Engineer: What surface of the target does this nanobody cover?

Analyst: A patch of OsmC, osmotically inducible protein C, from the Bacteroidota/Chlorobiota group. It spans a helix end, the following loop and part of another helix. Structures and binding outcomes here are all predictions, with no measurements behind them.

Engineer: The target sequence is: MGNGEAFSPTDLFATSLGICGITTIAIKMKDMDINFDNTAVRVEKHMTTDLPRKVAKVIVEYTFAQRINELYRDTIRKIAESCPVALSISPEVEKVYIYNFPDQLPLRFDFEIISPLSASTFI

The starting nanobody, numbered sequentially, is: QVQLVESGGGLVQVGGSLRLSCVVSGSTFSDYVAGWYRQAPGKRREMVADILTDGIAIYAGSVKGRFTISRDNAKKTSYLQMNNVKPEDTGVYYCRLRKGKKYWGQGTQVTVSS

Co-folded model of the target and the binder:
């Protein structure tokens, strides 16, 4: 985000990559025994330092709120990295993916929530 | 009503091959995740393979590279090709359909002899 400036089009570009990945995972795996609710998405946009000015790199970091069986992790990565936005952007844009899989279920489920929640984004 | 019928189980020698089939009636089949699970005596039922509606396959580590799951939506059938079988593959194999609810077959026995 700009420092006191309006939301920029390249911020939207970078955000689209992050959101596309988690959305595609949730859609393709909706009938598995996996809950993707409250997945945190952090996106970093890095512009070129030289002309022409363009997006050079996008870092997408997913932090899953639920323990996910190791059997599914490779498939989750493949789905995210081949989502429609990832496949549509210029190959000159470097895409870096980071996946944080928790070891245990979050304790907040013990007493707090019955209804499902949507994935969230950090930008 | 959804019905699942497994076939193809039996006795197979170590290193041999066997193909399991699960024929589905009473559903659109193509809307379901299809899977194969197994249970050895004294053990919990464990996932062997799942195949998503778009054909993405997921395997247990113990069978990866040896077993192949596939689906034929026109025939409403899922398949498990078991190659290079080992004694630890012995058990009752169940097909499963999932779309929110789970549906299970009655199971087919696979016995790997040395």
């Amino acid at each position: 985000m700009g420092n006191g400036e309006a939301f920029s089009p390249t911020d939207l570009f970078a955000t689209s990559l992050g959101i596309c990945g988690i959305t595609t995972i949730a859609i393709k795996m909706k009938d598995m025994d996996i809950n993707f609710d409250n997945t945190a998405v952090r996106v970093e946009k890095h512009m070129t330092t030289d002309l022409p000015r363009k997006v050079a790199k996008v870092i997408v970091e997913y932090t899953f709120a639920q323990r996910i069986n190791e059997l599914y992790r490779d498939t989750i990565r493949k789905i995210a990295e081949s989502c429609p936005v990832a496949l549509s952007i210029s190959p000159e844009v470097e895409k870096v993916y980071i996946y944080n899989f928790p070891d245990q279920l979050p304790l907040r489920f013990d007493f707090e929530i019955i209804s499902p929640l949507s994935a969230s984004t950090f930008i | 009503q959804v019905q699942l019928v497994e076939s193809g189980g039996g006795l197979v020698q170590v290193g041999g091959s066997l193909r399991l089939s699960c024929v589905v009636s009473g559903s659109t089949f193509s809307d379901y995740v299809a899977g194969w699970y197994r249970q050895a005596p004294g053990k919990r039922r464990e996932m062997v393979a799942d195949i998503l509606t778009d054909g993405i396959a997921i395997y247990a580590g113990s069978v990866k590279g040896r077993f192949t799951i596939s689906r034929d939506n026109a025939k409403k059938t899922s398949y498990l090709q078991m190659n290079n079988v080992k004694p630890e593959d012995t058990g009752v194999y169940y097909c499963r359909l999932r779309k929110g609810k789970k549906y299970w077959g009655q199971g087919t026995q696979v016995t790997v002899s040395s």

Its Ile58, in CDR2, lies against the target's Tyr72 and Thr75. What does I58T do?

Analyst: The mutant is predicted to bind more tightly and becomes the incumbent, the design to beat. Thr58 keeps the Tyr72 contact and hydrogen-bonds to Thr75, while the binder's Asp50 gains a hydrogen bond to Tyr72. A small polar residue seems to suit these hydroxyl-bearing neighbours.

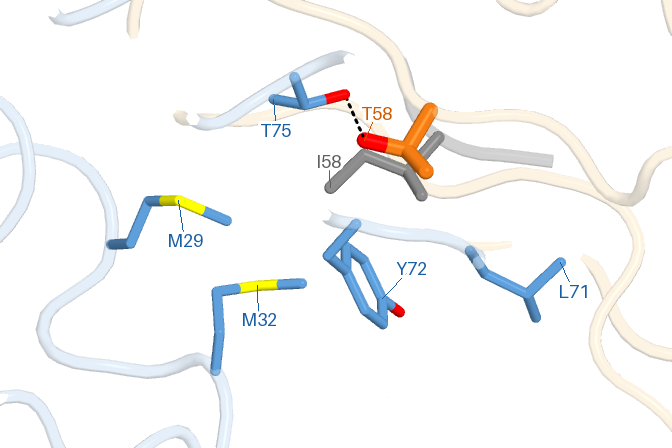
I58T near the target's Tyr72 and Thr75, with the old side chain gray, the new one orange and target residues blue. In every panel, a dashed line is a polar contact in that particular model; the text goes by what most predictions agree on, which may be fewer bonds.

Engineer: What about V33I with T58I? Val33, in CDR1, touches the target's Met32, and Thr58 has those Tyr72 and Thr75 contacts.

Analyst: This pair is predicted to bind far more weakly, and no reliable pose emerges. The mutant is simply the starting design with Ile33, which hints at little spare room there, though the drop also includes losing Thr58.

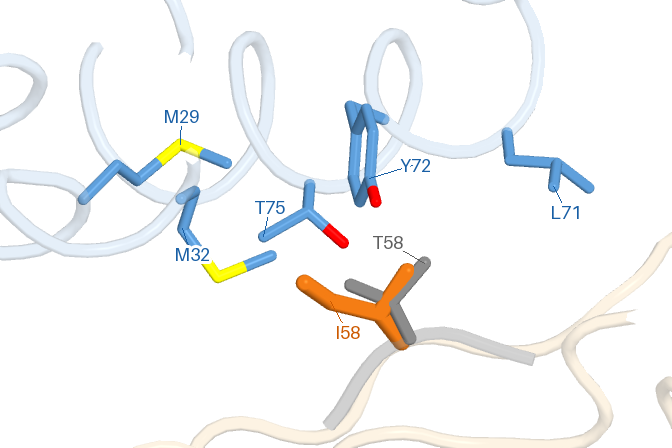
T58I with the target's Met32, Tyr72 and Thr75.

Engineer: Asp50, in CDR2, hydrogen-bonds to the target's Tyr72. How does D50A fare?

Analyst: Predicted binding is weaker. Ala50 only grazes the target's Met32, and the binder's Arg98 loses its hydrogen bond to the target's Asp31 backbone. New polar contacts from the binder's Arg96 and Gly100 apparently cannot compensate.

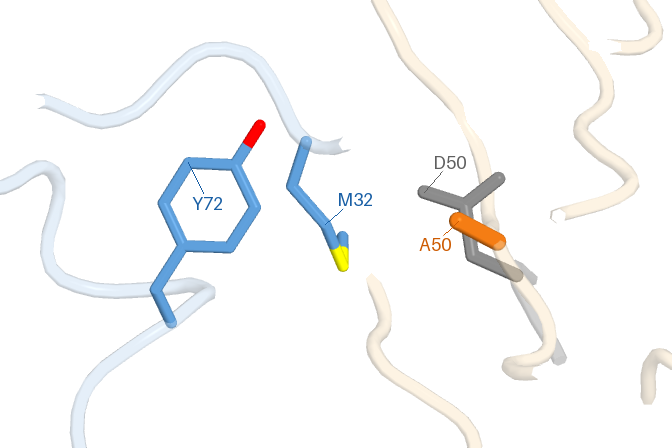
D50A beside the target's Met32 and Tyr72.

Engineer: Leu52, also in CDR2, rests on the target's Lys28 and Met32. And L52I?

Analyst: It is expected to bind more weakly. Ile52 touches the same residues, so its own contacts don't explain this. The binder's Ile56 loses contact with Lys28, perhaps because the earlier branch in the side chain shifts the loop.

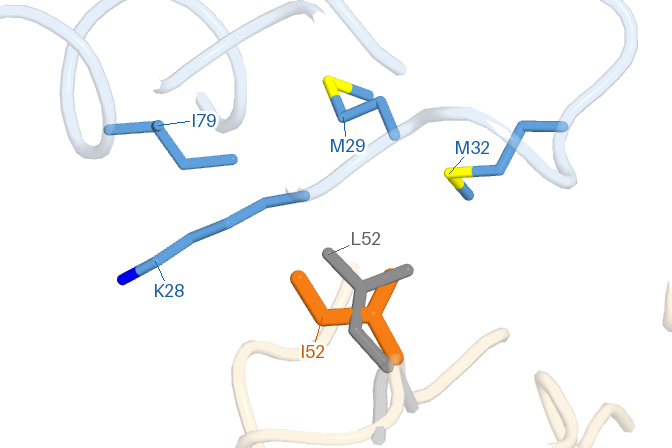
L52I near the target's Lys28 and Met32.

Engineer: Back to Asp50 and its bond to the target's Tyr72: what does D50V give?

Analyst: Weaker binding is the prediction. Val50 lies against the target's Met32, but the binder's Val33 loses its contact there. A greasy side chain seems a poor trade for aspartate's polar interaction.

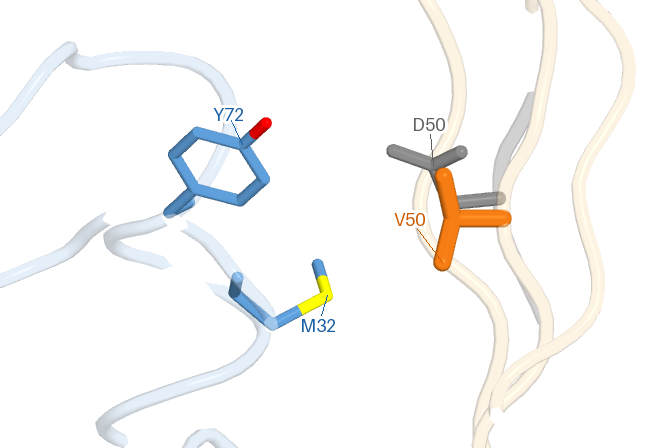
D50V beside the target's Met32 and Tyr72.

Engineer: Thr53, in CDR2, has no lasting contact with the target. What happens with T53R?

Analyst: The mutant is predicted to bind more tightly and takes over as incumbent. Arg53 forms a salt bridge with the target's Asp31, and the binder's Gly100 backbone hydrogen-bonds to the same residue. Arginine probably has the reach and charge that threonine lacks.

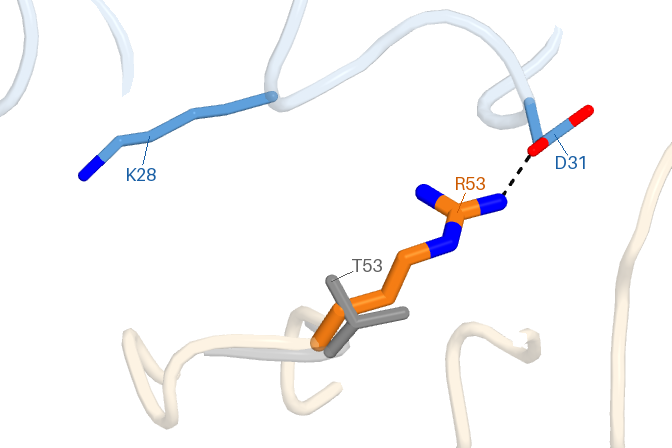
T53R with the target's Lys28 and Asp31.

Engineer: Next is V33S with R98S. Val33 touches the target's Met32. Arg98, in CDR3, lies along the target's Asp31 to Asp33, hydrogen-bonding to the Asp31 backbone and pairing with the charge of Asp33.

Analyst: Together they are predicted to bind more weakly. Ser33 only brushes Asp31 and Met32, and Ser98 keeps just the backbone bond. Lost packing or the lost salt bridge could be responsible; the two mutations can't be separated.

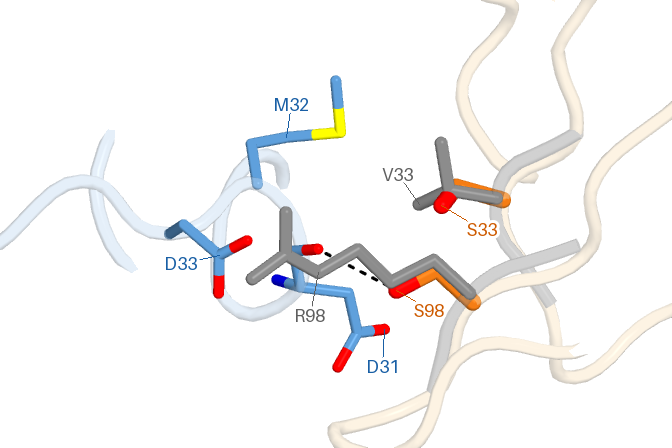
R98S and V33S by the target's Asp31, Met32 and Asp33.

Engineer: Ala57, in CDR2, just skims the target's Thr75. What of A57T?

Analyst: Predicted binding is about the same, so the incumbent stays. Thr57 only skims the target's Thr75 and Lys78, which suggests a peripheral position.

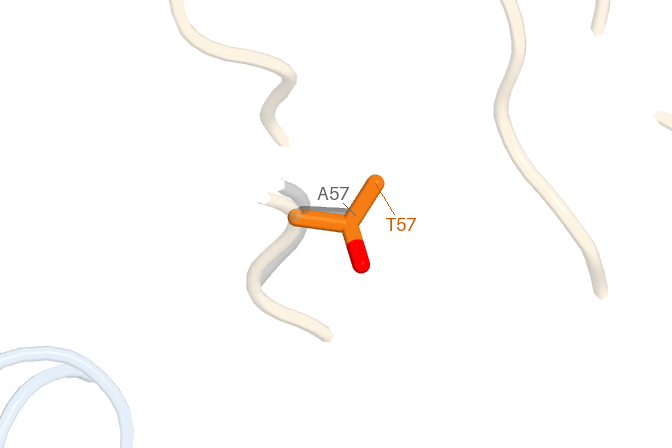
A57T, with the old binder laid onto the new pose and no target residue close enough to draw.

Engineer: In the incumbent, Asp50 touches the target's Met32 and Tyr72 and hydrogen-bonds to the latter. How about D50K?

Analyst: It is modelled to bind more weakly. Yet Lys50 hydrogen-bonds to Tyr72 and the Met32 backbone, and forms a salt bridge with the target's Asp33. The binder's Arg98 loses its bond to the target's Asp31 backbone, so the long cation may disturb its neighbours. A bond to Tyr72 is evidently not enough.

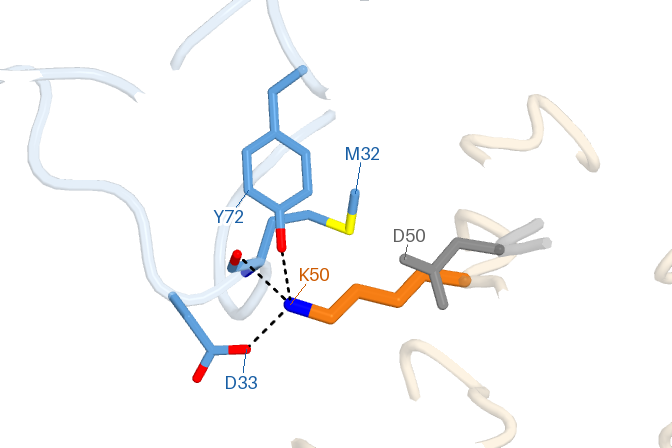
D50K among the target's Met32, Asp33 and Tyr72.

Engineer: Ile56, in CDR2, sits against the target's Ile79. What does I56E do?

Analyst: Binding is predicted to be essentially unchanged, and Ile56 stays. Glu56 instead leans on the target's Lys78 and forms a salt bridge with it, plausibly an even exchange for the hydrophobic contact.

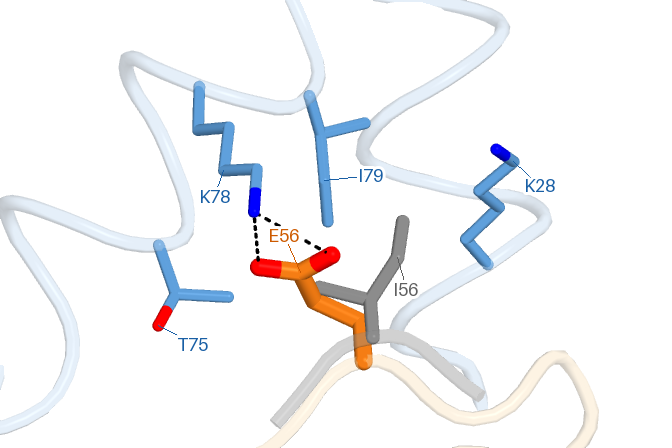
I56E near the target's Lys78 and Ile79.

Engineer: And V33N with Y59K? Val33 touches the target's Met32, while Tyr59, in CDR2, grazes the target's Leu71.

Analyst: That mutant is expected to bind more weakly. Asn33 hardly meets the target, Lys59 makes no lasting contact, and the binder's Met47 and Gly100 lose contacts too. A polar residue may suit Met32 poorly, but either mutation could be the cause.

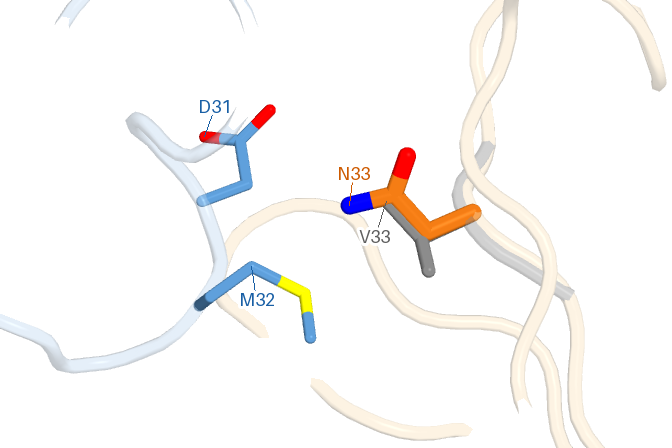
V33N by the target's Asp31 and Met32, with the old binder laid onto the new pose.

Engineer: Consider L52T with R98E. Leu52 rests on the target's Lys28 and Met32, and Arg98 binds along the target's Asp31 to Asp33.

Analyst: Far weaker binding is predicted, without a trustworthy pose. Glutamate would face two aspartates and threonine would offer less hydrophobic surface, but their shares of the loss are unknown.

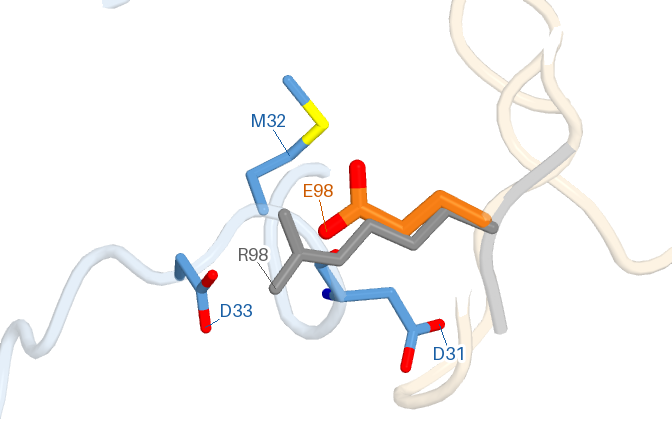
R98E by the target's Asp31, Met32 and Asp33, with the mutant laid onto the earlier design's pose.

Engineer: What about A57P with R98N? Ala57 skims the target's Thr75, and Arg98 has its packing, its Asp31 backbone bond and its Asp33 salt bridge on the target's loop.

Analyst: The pair is predicted to bind more tightly, making it the incumbent. Pro57 still only skims Thr75, Asn98 keeps just the backbone bond, and the binder's Arg53 comes near the like charge of the target's Lys30. These contacts don't explain the gain. Proline might stiffen CDR2, but neither mutation can be credited alone.

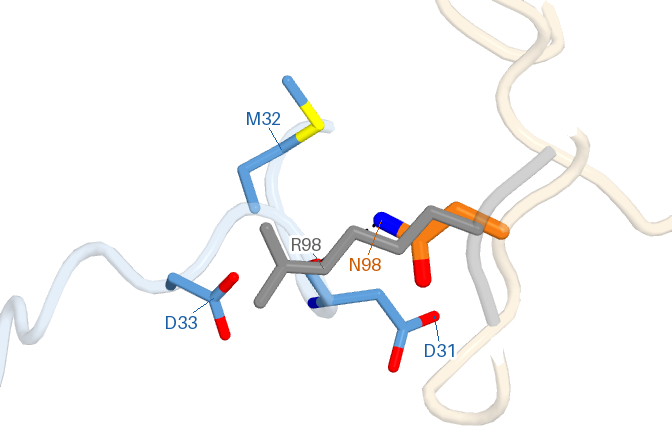
R98N with the target's Asp31, Met32 and Asp33.

Engineer: Arg53 now pairs with the target's Asp31 while lying near its Lys30. What does R53G give?

Analyst: It is predicted to bind much more weakly. Gly53 has no steady contact, and the binder's Asp54 and Thr58 lose packing against the target's Lys28 and Leu71, respectively. The salt bridge probably outweighs any repulsion from Lys30, and glycine may also loosen the loop.

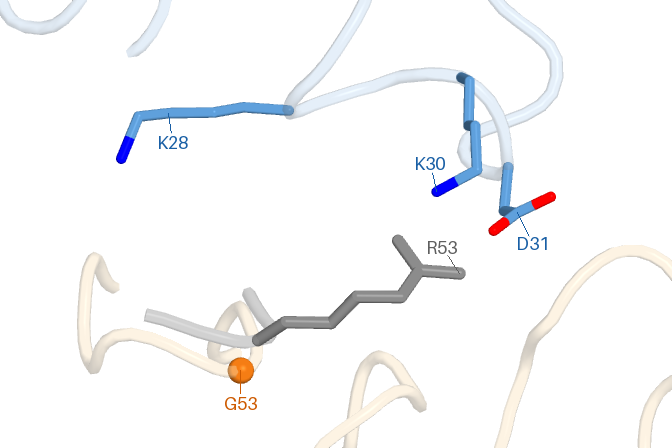
R53G near the target's Lys28, Lys30 and Asp31.

Engineer: Asn98 hydrogen-bonds to the target's Asp31 backbone. And N98D?

Analyst: Predicted binding is far weaker. Asp98 loses that bond and sits close to the target's Asp33. The size is nearly identical, so the likely causes are charge repulsion and the missing hydrogen-bond donor.

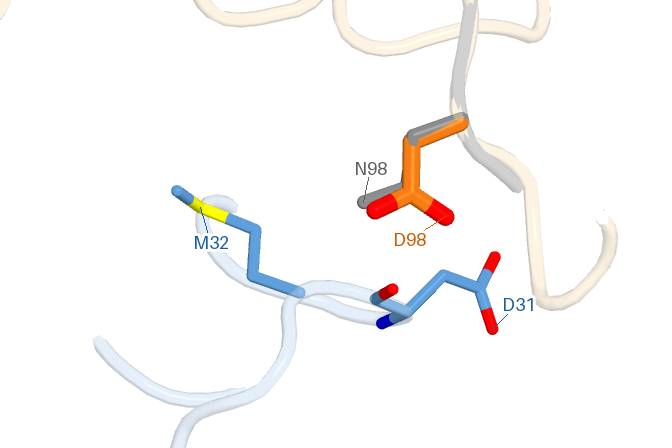
N98D by the target's Asp31 and Met32, with the old binder laid onto the new pose.

Engineer: Thr58 touches the target's Leu71 and Tyr72 and hydrogen-bonds to its Thr75. How does T58F fare?

Analyst: The model has it binding much more weakly. Phe58 touches those residues plus the target's Met29 and Met32, but the Thr75 hydrogen bond is gone, as is the one from the binder's Asp50 to Tyr72. As with isoleucine, hydrophobic bulk seems to displace useful polar interactions.

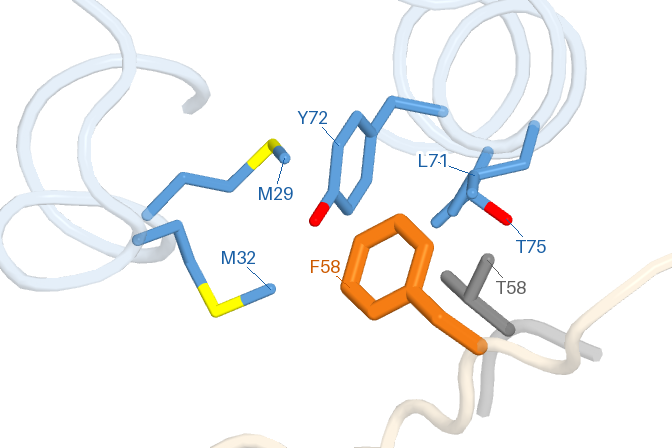
T58F among the target's Met29, Met32, Leu71, Tyr72 and Thr75.

Engineer: Lys102, in CDR3, forms a salt bridge with the target's Asp33. What does K102Y do?

Analyst: The prediction shows no real change in binding, so the incumbent stands. Tyr102 only brushes Asp33, suggesting that this salt bridge contributes little.

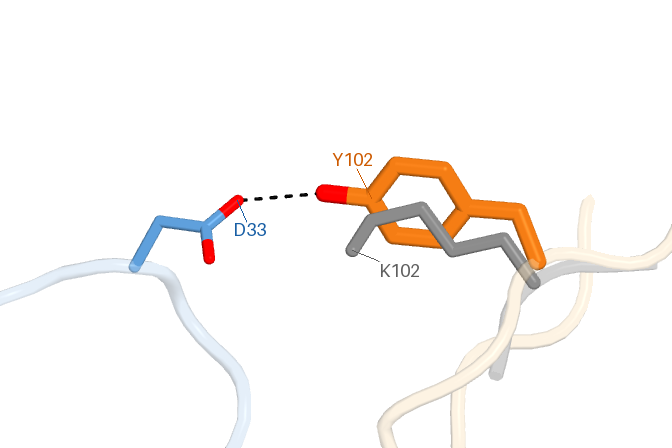
K102Y beside the target's Asp33.

Engineer: Which design comes out best overall?

Analyst: The one carrying T53R, A57P, I58T and R98N, predicted with a confident interface to bind far more tightly than the start. Its sequence is: QVQLVESGGGLVQVGGSLRLSCVVSGSTFSDYVAGWYRQAPGKRREMVADILRDGIPTYAGSVKGRFTISRDNAKKTSYLQMNNVKPEDTGVYYCRLNKGKKYWGQGTQVTVSS

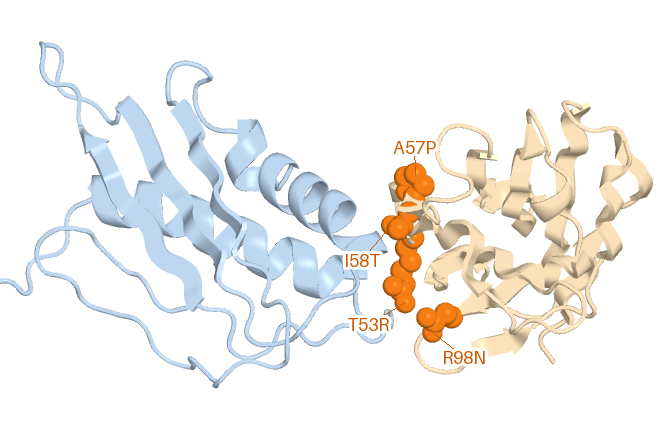
The final complex, with the target pale blue, the binder pale orange and side chains that differ from the start as orange spheres.

Engineer: So what does this target want from a binder?

Analyst: The predictions favor small polar residues facing the target's Tyr72 and Thr75: the binder's Asp50 and Thr58. Around the target's Met32 they favor keeping the binder's Val33 and Leu52. The target's Asp31 is best served by Arg53 at its side chain and a hydrogen-bond donor such as Asn98 at its backbone, the latter favored in combination with Pro57. The binder's Asp54 pairs with the target's Lys28, though no mutant tests it, and binder positions 56, 57 and 102 look more tolerant.

They disfavor, on the binder, an acid at 98, glycine at 53, large hydrophobic residues at 58, and alanine, valine or lysine at 50. Extra contacts are not favored when they cost the hydrogen bonds already in place.